The target was a bacterial DUF309 domain-containing protein: MADYDPRYLAGVRLFNEEAFFEAHEVWEGLWLETSGEAKRFYQGLIQAAVCLLHLSNRNYRGAARLYHSARQYMQAYGRHYLGLDIEEFWRKMEATCRPYLESKQPPAEEPAVYPQISLHPEPVSWPAPETFLPGEEES

The starting design was a minibinder of 83 residues: FLEYYLRLRRIIRAMHRAGYDPNNPRHRRLKRKVKRYIRMMRARVAAGENVTQDDKDQLEMLEIDWDAVFGNRDDLDDDSDDD

The predicted pose of the binder on its target:
């Protein structure tokens, strides 16, 4: 049974709730304090969250840039890292994003489905995300 | 760079929490100030001397923070903020 960093899990919860701005904030706090190999993985996750934020706000130029950057950061970690199936994650990201980013006439309606993150092995428990939201995690 | 990153991030997040109003001159002035500092950091990275990888990562993340609040990185490249 793997114990994940609570801030990683809080960001996953927020991401799955489509609270992409908040997910990026929590993960950025974690990113700032990370000095090991996971740092660039978190950077990729942060960019994926902001990509989806832009998509939800119809900022397709911003979404496209972050989509490609995030994918590049995360693909460096192979298929599985920190409980995430990265290939599965990027299949979901592509399915959500491609109709909006690769079309000269993107759909008028919002995406029907946003990616959901499942971690394997399952976390022992999920923290309350508000514990790691803003101000107190910046130093 | 870390000091700039922490300070500017805090200001950007504060503008987000307050709800940026482009009709408010105080909001516009603060946004322009933040933009100038970010552009200064870009120039130092471009110059290359005494710039660490942490500095580059912090600048990139700060631009992401800006983009998350203001929705467009082109705004950082645009000098038409004469509201």
């Amino acid at each position: 049974m793997a114990d994940y960093d609570p801030r990683y899990l809080a960001g996953v919860r927020l991401f799955n709730e489509e609270a992409f701005f908040e997910a990026h904030e929590v993960w950025e706090g974690l990113w700032l304090e990370t000095s090991g190999e996971a740092k660039r993985f978190y950077q990729g996750l942060i960019q994926a969250a902001v990509c989806l934020l832009h998509l939800s706000n119809r900022n397709y130029r911003g979404a496209a840039r972050l989509y490609h950057s995030a994918r590049q950061y995360m693909q460096a970690y192979g298929r599985h890292y920190l409980g995430l199936d990265i290939e599965e994650f990027w299949r979901k990201m592509e399915a959500t994003c491609r109709p909006y980013l690769e079309s000269k006439q993107p759909p008028a309606e919002e995406p029907a489905v946003y990616p959901q993150i499942s971690l394997h092995p399952e976390p022992v428990s999920w923290p309350a995300p508000e514990t790691f939201l803003p101000g107190e995690e910046e130093s | 760079f870390l000091e700039y990153y922490l300070r500017l991030r805090r200001i950007i997040r504060a503008m987000h929490r307050a709800g940026y109003d482009p009709n408010n001159p105080r909001h516009r002035r603060l946004k322009r100030k933040v933009k100038r500092y970010i552009r200064m950091m870009r120039a130092r990275v471009a110059a290359g001397e005494n710039v660490t990888q942490d500095d580059k990562d912090q600048l990139e993340m700060l631009e992401i923070d800006w983009d998350a609040v203001f929705g467009n990185r082109d705004d950082l490249d645009d000098d038409s903020d004469d509201d």

The site was mostly helical. It combined an acidic stretch of the target (E25, E28), a nonpolar patch (F21, W31, I46, V50), polar side chains (H24, Q43, Q47, H54, Y73) and a basic edge (R61, R65). The binder met it mainly with its first and third helices.

Nothing here was measured: both the structures and the effects on binding were computed. Each trial made one or more swaps in the binder and was compared with the parent sequence, the best design up to that point.

## Trial 1: Q58K and D67E

In the third helix, binder Q58 grazed target W31, while D67 lay against target H54 and hydrogen-bonded to it. Predicted affinity rose, and both swaps entered the parent sequence. K58 only brushed target W31 and L32, but E67 kept the hydrogen bond and added a salt bridge to target R65. The longer acid probably spanned that gap more easily, though the swaps were not tested separately.

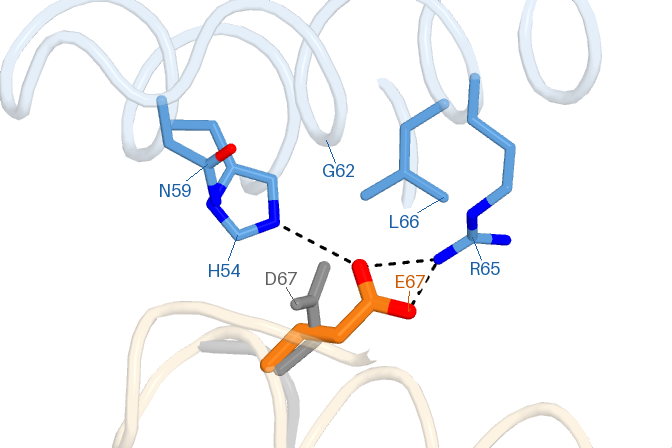
D67E, with the old side chain in gray, the new one in orange and target residues, including H54 and R65, in blue. In every panel, a dashed line is a polar contact in that particular model; the text counts only contacts that most of the models share.

## Trial 2: L6R

Binder L6, in the first helix, had only slight contact with target L32. The swap left predicted binding about the same and was not kept. R6 found no steady partner, so little seemed to be lost or gained.

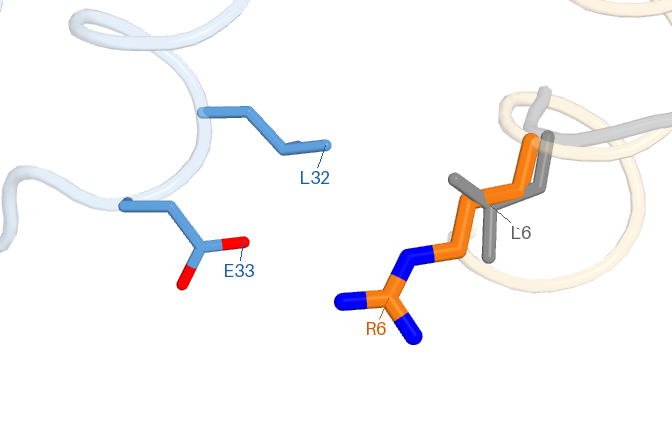
L6R near target L32 and E33.

## Trial 3: R9K and G71V

Binder R9 packed and formed a salt bridge with target E28, and hydrogen-bonded to the backbone of target E25. The loop residue G71 bonded through its backbone to target N59. The modelled interface deteriorated. K9 made no lasting contact, V71 settled against target L53, H54 and N57, and the binder shifted. Lysine may have failed to replace arginine's broad hydrogen-bonding head, or valine may have strained the loop.

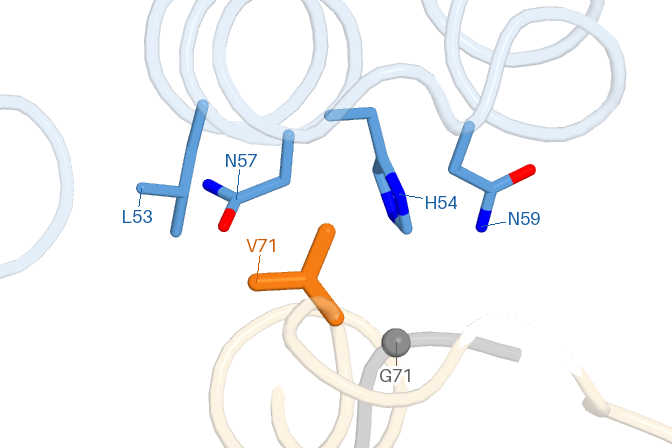
G71V with target L53, H54, N57 and N59.

## Trial 4: E60T and N72L

From the third helix, binder E60 hydrogen-bonded to target Q43, Q47 and Y73; the loop residue N72 skimmed target N59. The pair was predicted to diminish binding. T60 hardly reached the old partners, while L72 packed against target N59 and R61. Threonine was plausibly too short for this polar cluster, but the leucine could also have contributed.

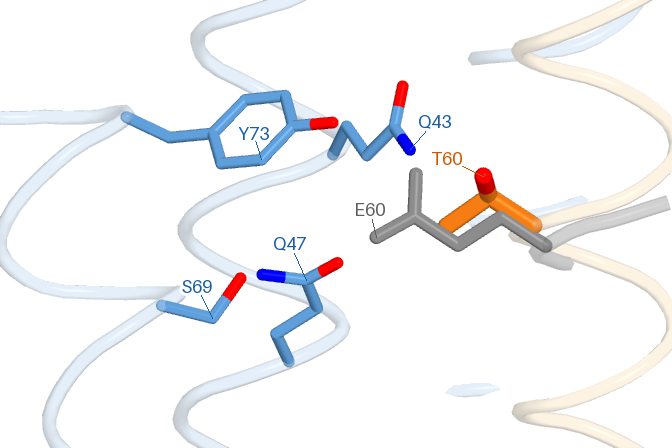
E60T with target Q43, Q47, S69 and Y73.

## Trial 5: D77N

Binder D77, in the fourth helix, had no steady target contact. Predicted affinity held roughly level, and the parent sequence stayed. N77 was equally detached. Binder E60 lost its hydrogen bonds in this model without an evident penalty, a reason not to overinterpret individual contacts.

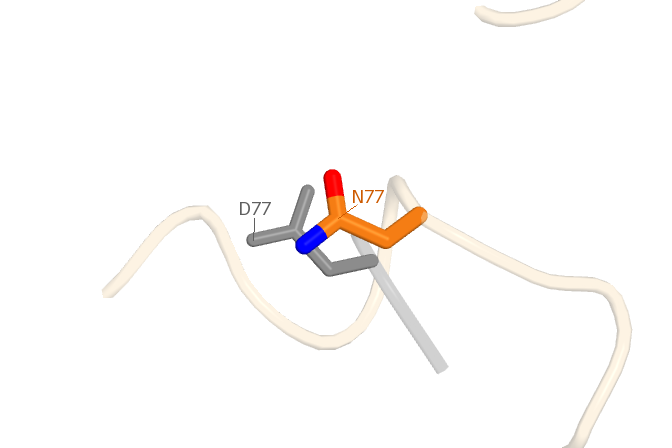
D77N, with no target residue close enough to draw.

## Trial 6: D54E and D77N

Binder D54, in the third helix, lightly touched target K39, and D77 had no partner. The modelled interface was essentially unchanged, so neither swap was retained. Neither new side chain engaged the target, suggesting that both positions were peripheral.

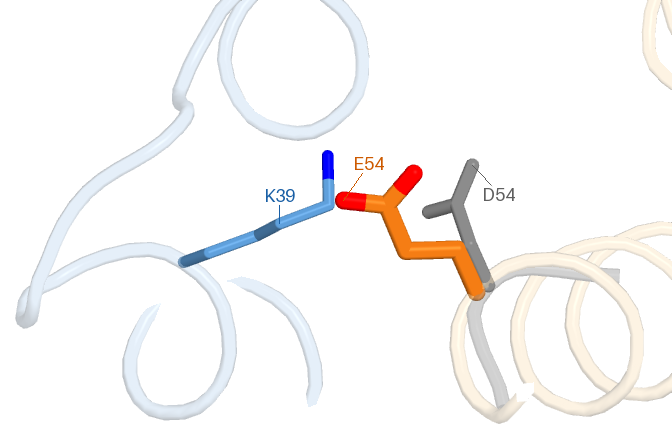
D54E near target K39.

## Trial 7: D65N

Binder D65, in the third helix, hydrogen-bonded to target H24 but sat close to the like charge of target E28. Predicted binding hardly moved, and the parent sequence kept D65. N65 hydrogen-bonded to both residues, while binder R9 stopped packing on target E28. Any relief from repulsion may have been offset by that rearrangement.

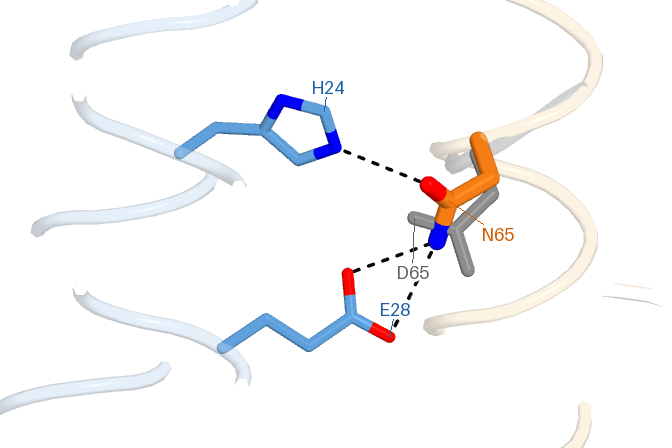
D65N with target H24 and E28.

## Trial 8: I64S

Binder I64 packed from the third helix against target Q47, V50 and L66. Predicted affinity fell sharply. S64 barely reached V50 and L66, and binder E60 lost its bonds to target Q43 and Y73. The small polar side chain probably left a nonpolar hollow unfilled.

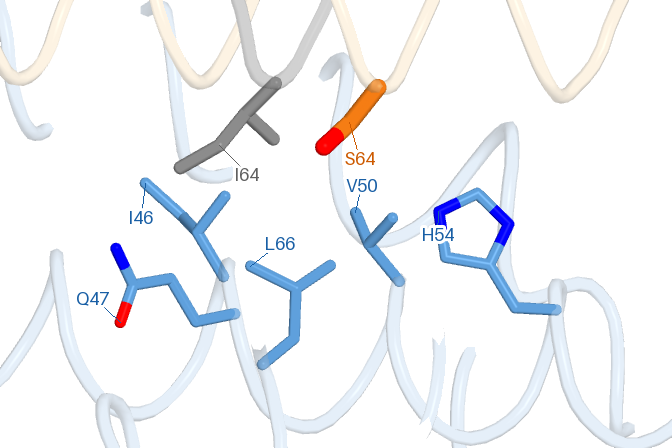
I64S with target I46, Q47, V50, H54 and L66.

## Trial 9: F1S and L6R

Binder F1, at the N-terminus, had no regular target contact, and L6 grazed target L32. Together the swaps were predicted to boost binding, and both were carried forward. S1 stayed clear of the target, while R6 now formed a salt bridge with target E33. Since L6R alone had been neutral, the gain apparently needed F1S, alone or in combination, for reasons the contacts left unclear.

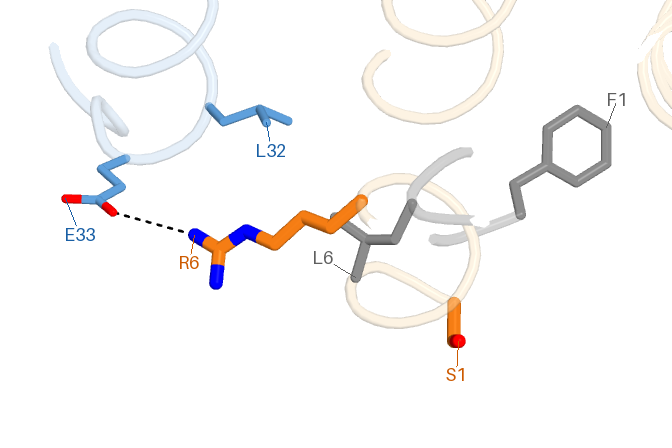
L6R and F1S, with target L32 and E33.

## Trial 10: E67K and A68P

Binder E67 lay against target H54 and paired with target R65; its neighbor A68 packed on target F21. The modelled interface deteriorated badly. K67 merely brushed target N59, P68 lost contact, and the binder moved. Either swap could explain this: lysine brought a positive charge to the basic edge, and proline tends to break helices.

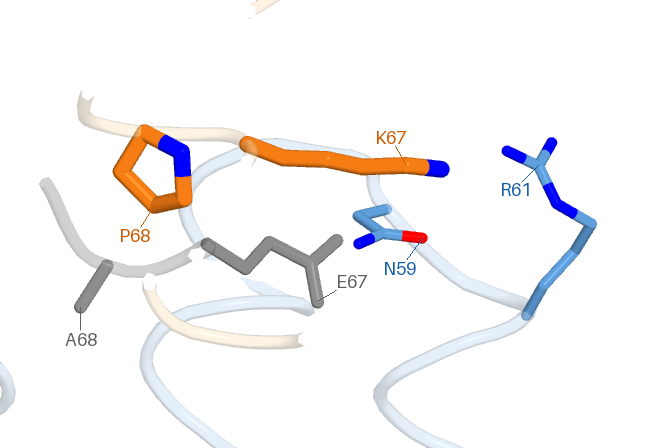
A68P and E67K with target N59 and R61, the old binder laid onto the new pose.

## Trial 11: E67D and R73E

Binder E67 contacted target H54 and R65, and binder R73, in the fourth helix, sat near that same arginine despite their like charges. Predicted affinity fell. D67 kept the salt bridge but no longer packed on H54, E73 found no partner, and binder D74 lost its bridge to target R61. Those losses may have outweighed the removal of repulsion.

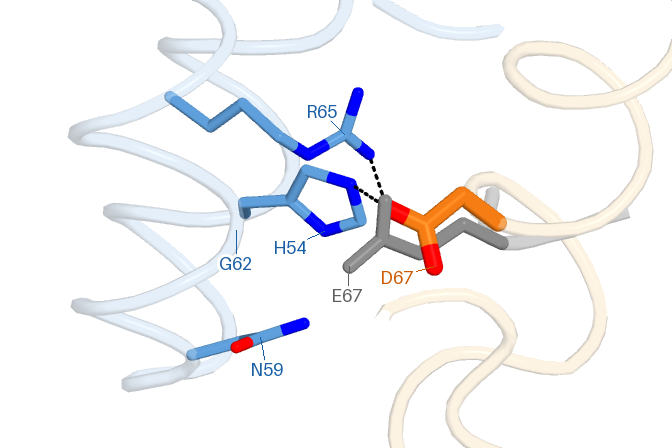
E67D with target H54, N59, G62 and R65.

## Trial 12: L8G

Binder L8, in the first helix, made no sustained contact with the target. The modelled interface improved, and G8 joined the parent sequence. It made no contact either, but binder M61 gained packing on target Q43, A68 on target V50, and E67 regained its hydrogen bond to target H54. Binder R6 lost its salt bridge. Glycine usually destabilizes helices, so this was perhaps an indirect reseating that the contacts only partly explained.

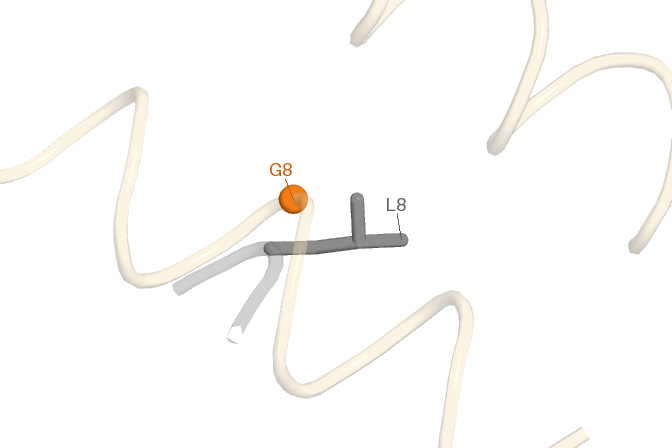
L8G, with no target residue near enough to show.

## Trial 13: R13K and E67L

Binder R13, in the first helix, formed a salt bridge with target E25, while E67 linked target H54 and R65. This combination was predicted to diminish binding. K13 only packed against E25; L67 packed on H54 and bonded to it through the backbone, but could not pair with R65. Losing either charge pairing might have been responsible.

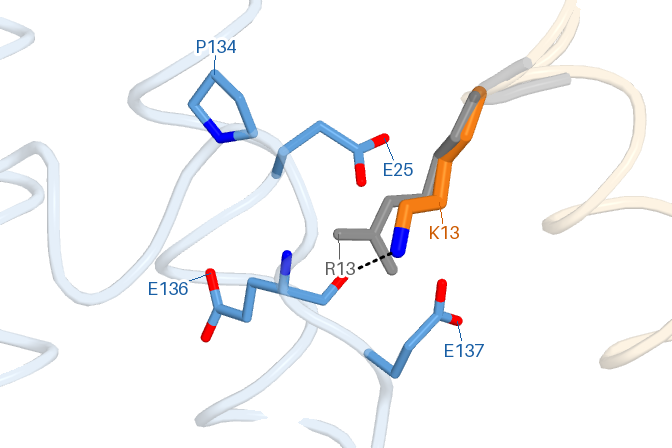
R13K with target E25, P134, E136 and E137.

## Trial 14: H16R and E67D

Binder H16 rested on target F21 from the first helix, and E67 bonded to target H54 and R65. Predicted affinity dropped. The binder adopted a different pose, with R16 just touching target R61 and D67 disengaged. Losing the ring contact or shortening the acid may have unseated it.

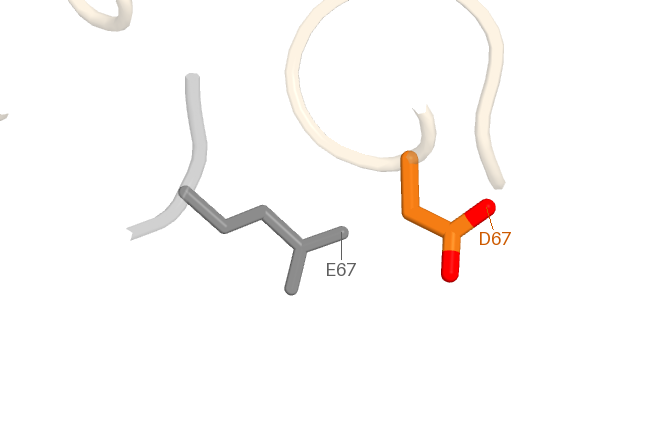
E67D, the old binder laid onto the new pose, with no target residue close enough to draw.

## Trial 15: D65T

Binder D65 was hydrogen-bonded to target H24, beside target E28. With threonine there, the modelled interface deteriorated. T65 kept the bond and added packing on H24, yet binder R9, E67 and A68 lost contacts with target E25, H54 and V50, respectively. Given that asparagine had been tolerated, threonine's branching near the backbone was a likelier cause than the lost charge.

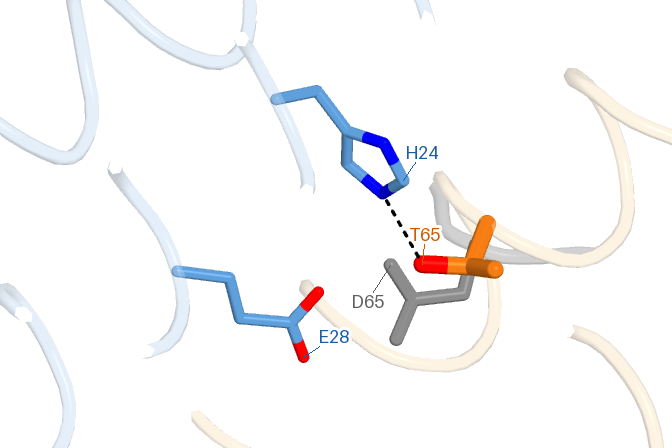
D65T with target H24 and E28.

## Trial 16: R13K and D65I

Binder R13 paired with target E25, and D65 bonded to target H24. Predicted affinity fell steeply. K13 packed on target F21 and E25 and formed salt bridges with target E28 and E138. I65 packed on H24 without a hydrogen bond, and binder M61 lost packing on target E28 and Q43. A branched, nonpolar residue at 65 probably fitted poorly, although R13K may have shared the cost.

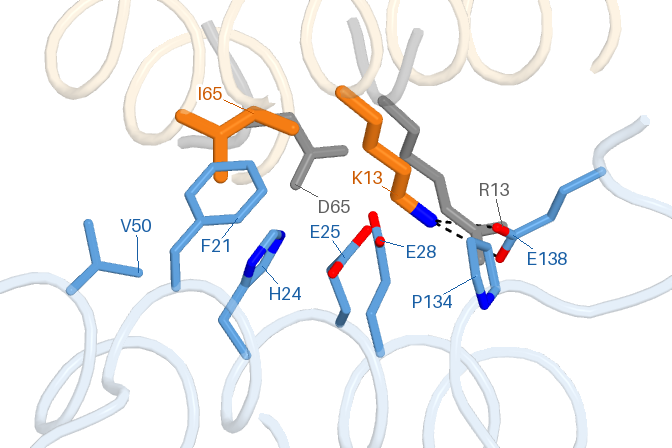
R13K and D65I with target F21, H24, E25, E28 and E138.

## Trial 17: R9K and D57N

Binder R9 engaged target E28 and the E25 backbone. In the third helix, binder D57 packed on target W31 and formed a salt bridge with target R40. The swaps were predicted to diminish binding greatly. K9 paired with both glutamates but lost the backbone bond and packing, while N57 kept W31 and lost R40. Arginine's shape and aspartate's charge may each have mattered.

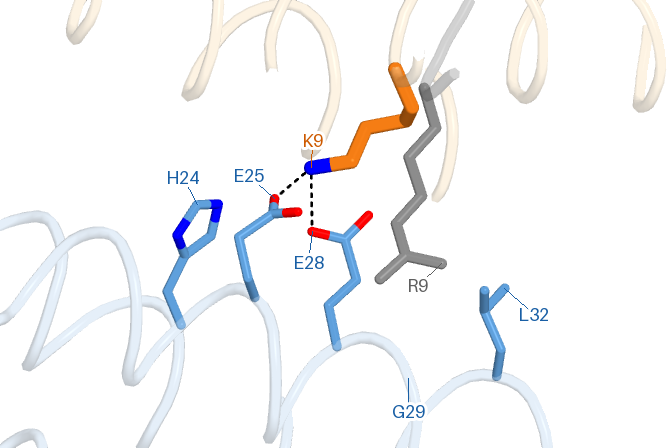
R9K with target H24, E25, E28, G29 and L32.

## The best design

The best design came from trial 12 and carried F1S, L6R, L8G, Q58K and D67E. Its modelled interface was confident and much improved over the start.

Its sequence was: SLEYYRRGRRIIRAMHRAGYDPNNPRHRRLKRKVKRYIRMMRARVAAGENVTQDDKDKLEMLEIDWEAVFGNRDDLDDDSDDD

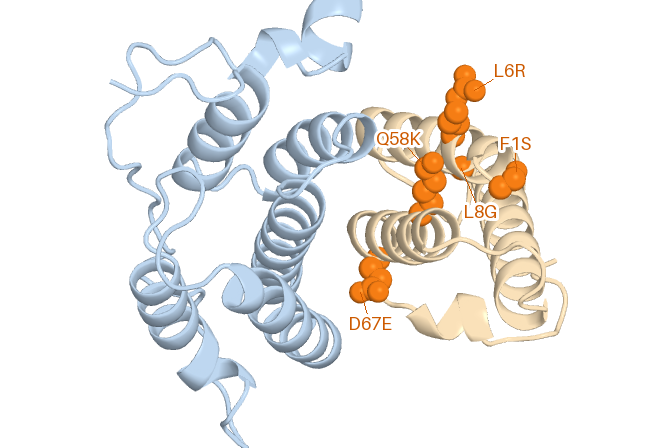
The whole final complex, with the target in pale blue, the binder in pale orange and side chains that differ from the start as orange spheres.

## What the predictions favored

The predictions favored a nonpolar center on the binder's third helix. I64, against target V50 and L66, had the clearest support. Binder M61 packed on target W31 and I46, and H16, A68 and V69 covered target F21, though none of these was tested alone.

Around that center, the models favored arginines at binder positions 9 and 13 facing target E25 and E28, D57 toward target R40, E60 toward target Q43, Q47 and Y73, and E67 between target H54 and R65. These preferences all came from paired swaps and remained tentative. At binder position 65, aspartate or asparagine suited target H24.

The predictions argued against a small polar residue at binder position 64, threonine or isoleucine at 65 and, less certainly, proline at 68 or lysine in place of those arginines. Positions 54 and 77 tolerated conservative swaps, while gains involving positions 1 and 8 suggested that binder residues outside the interface were also worth varying.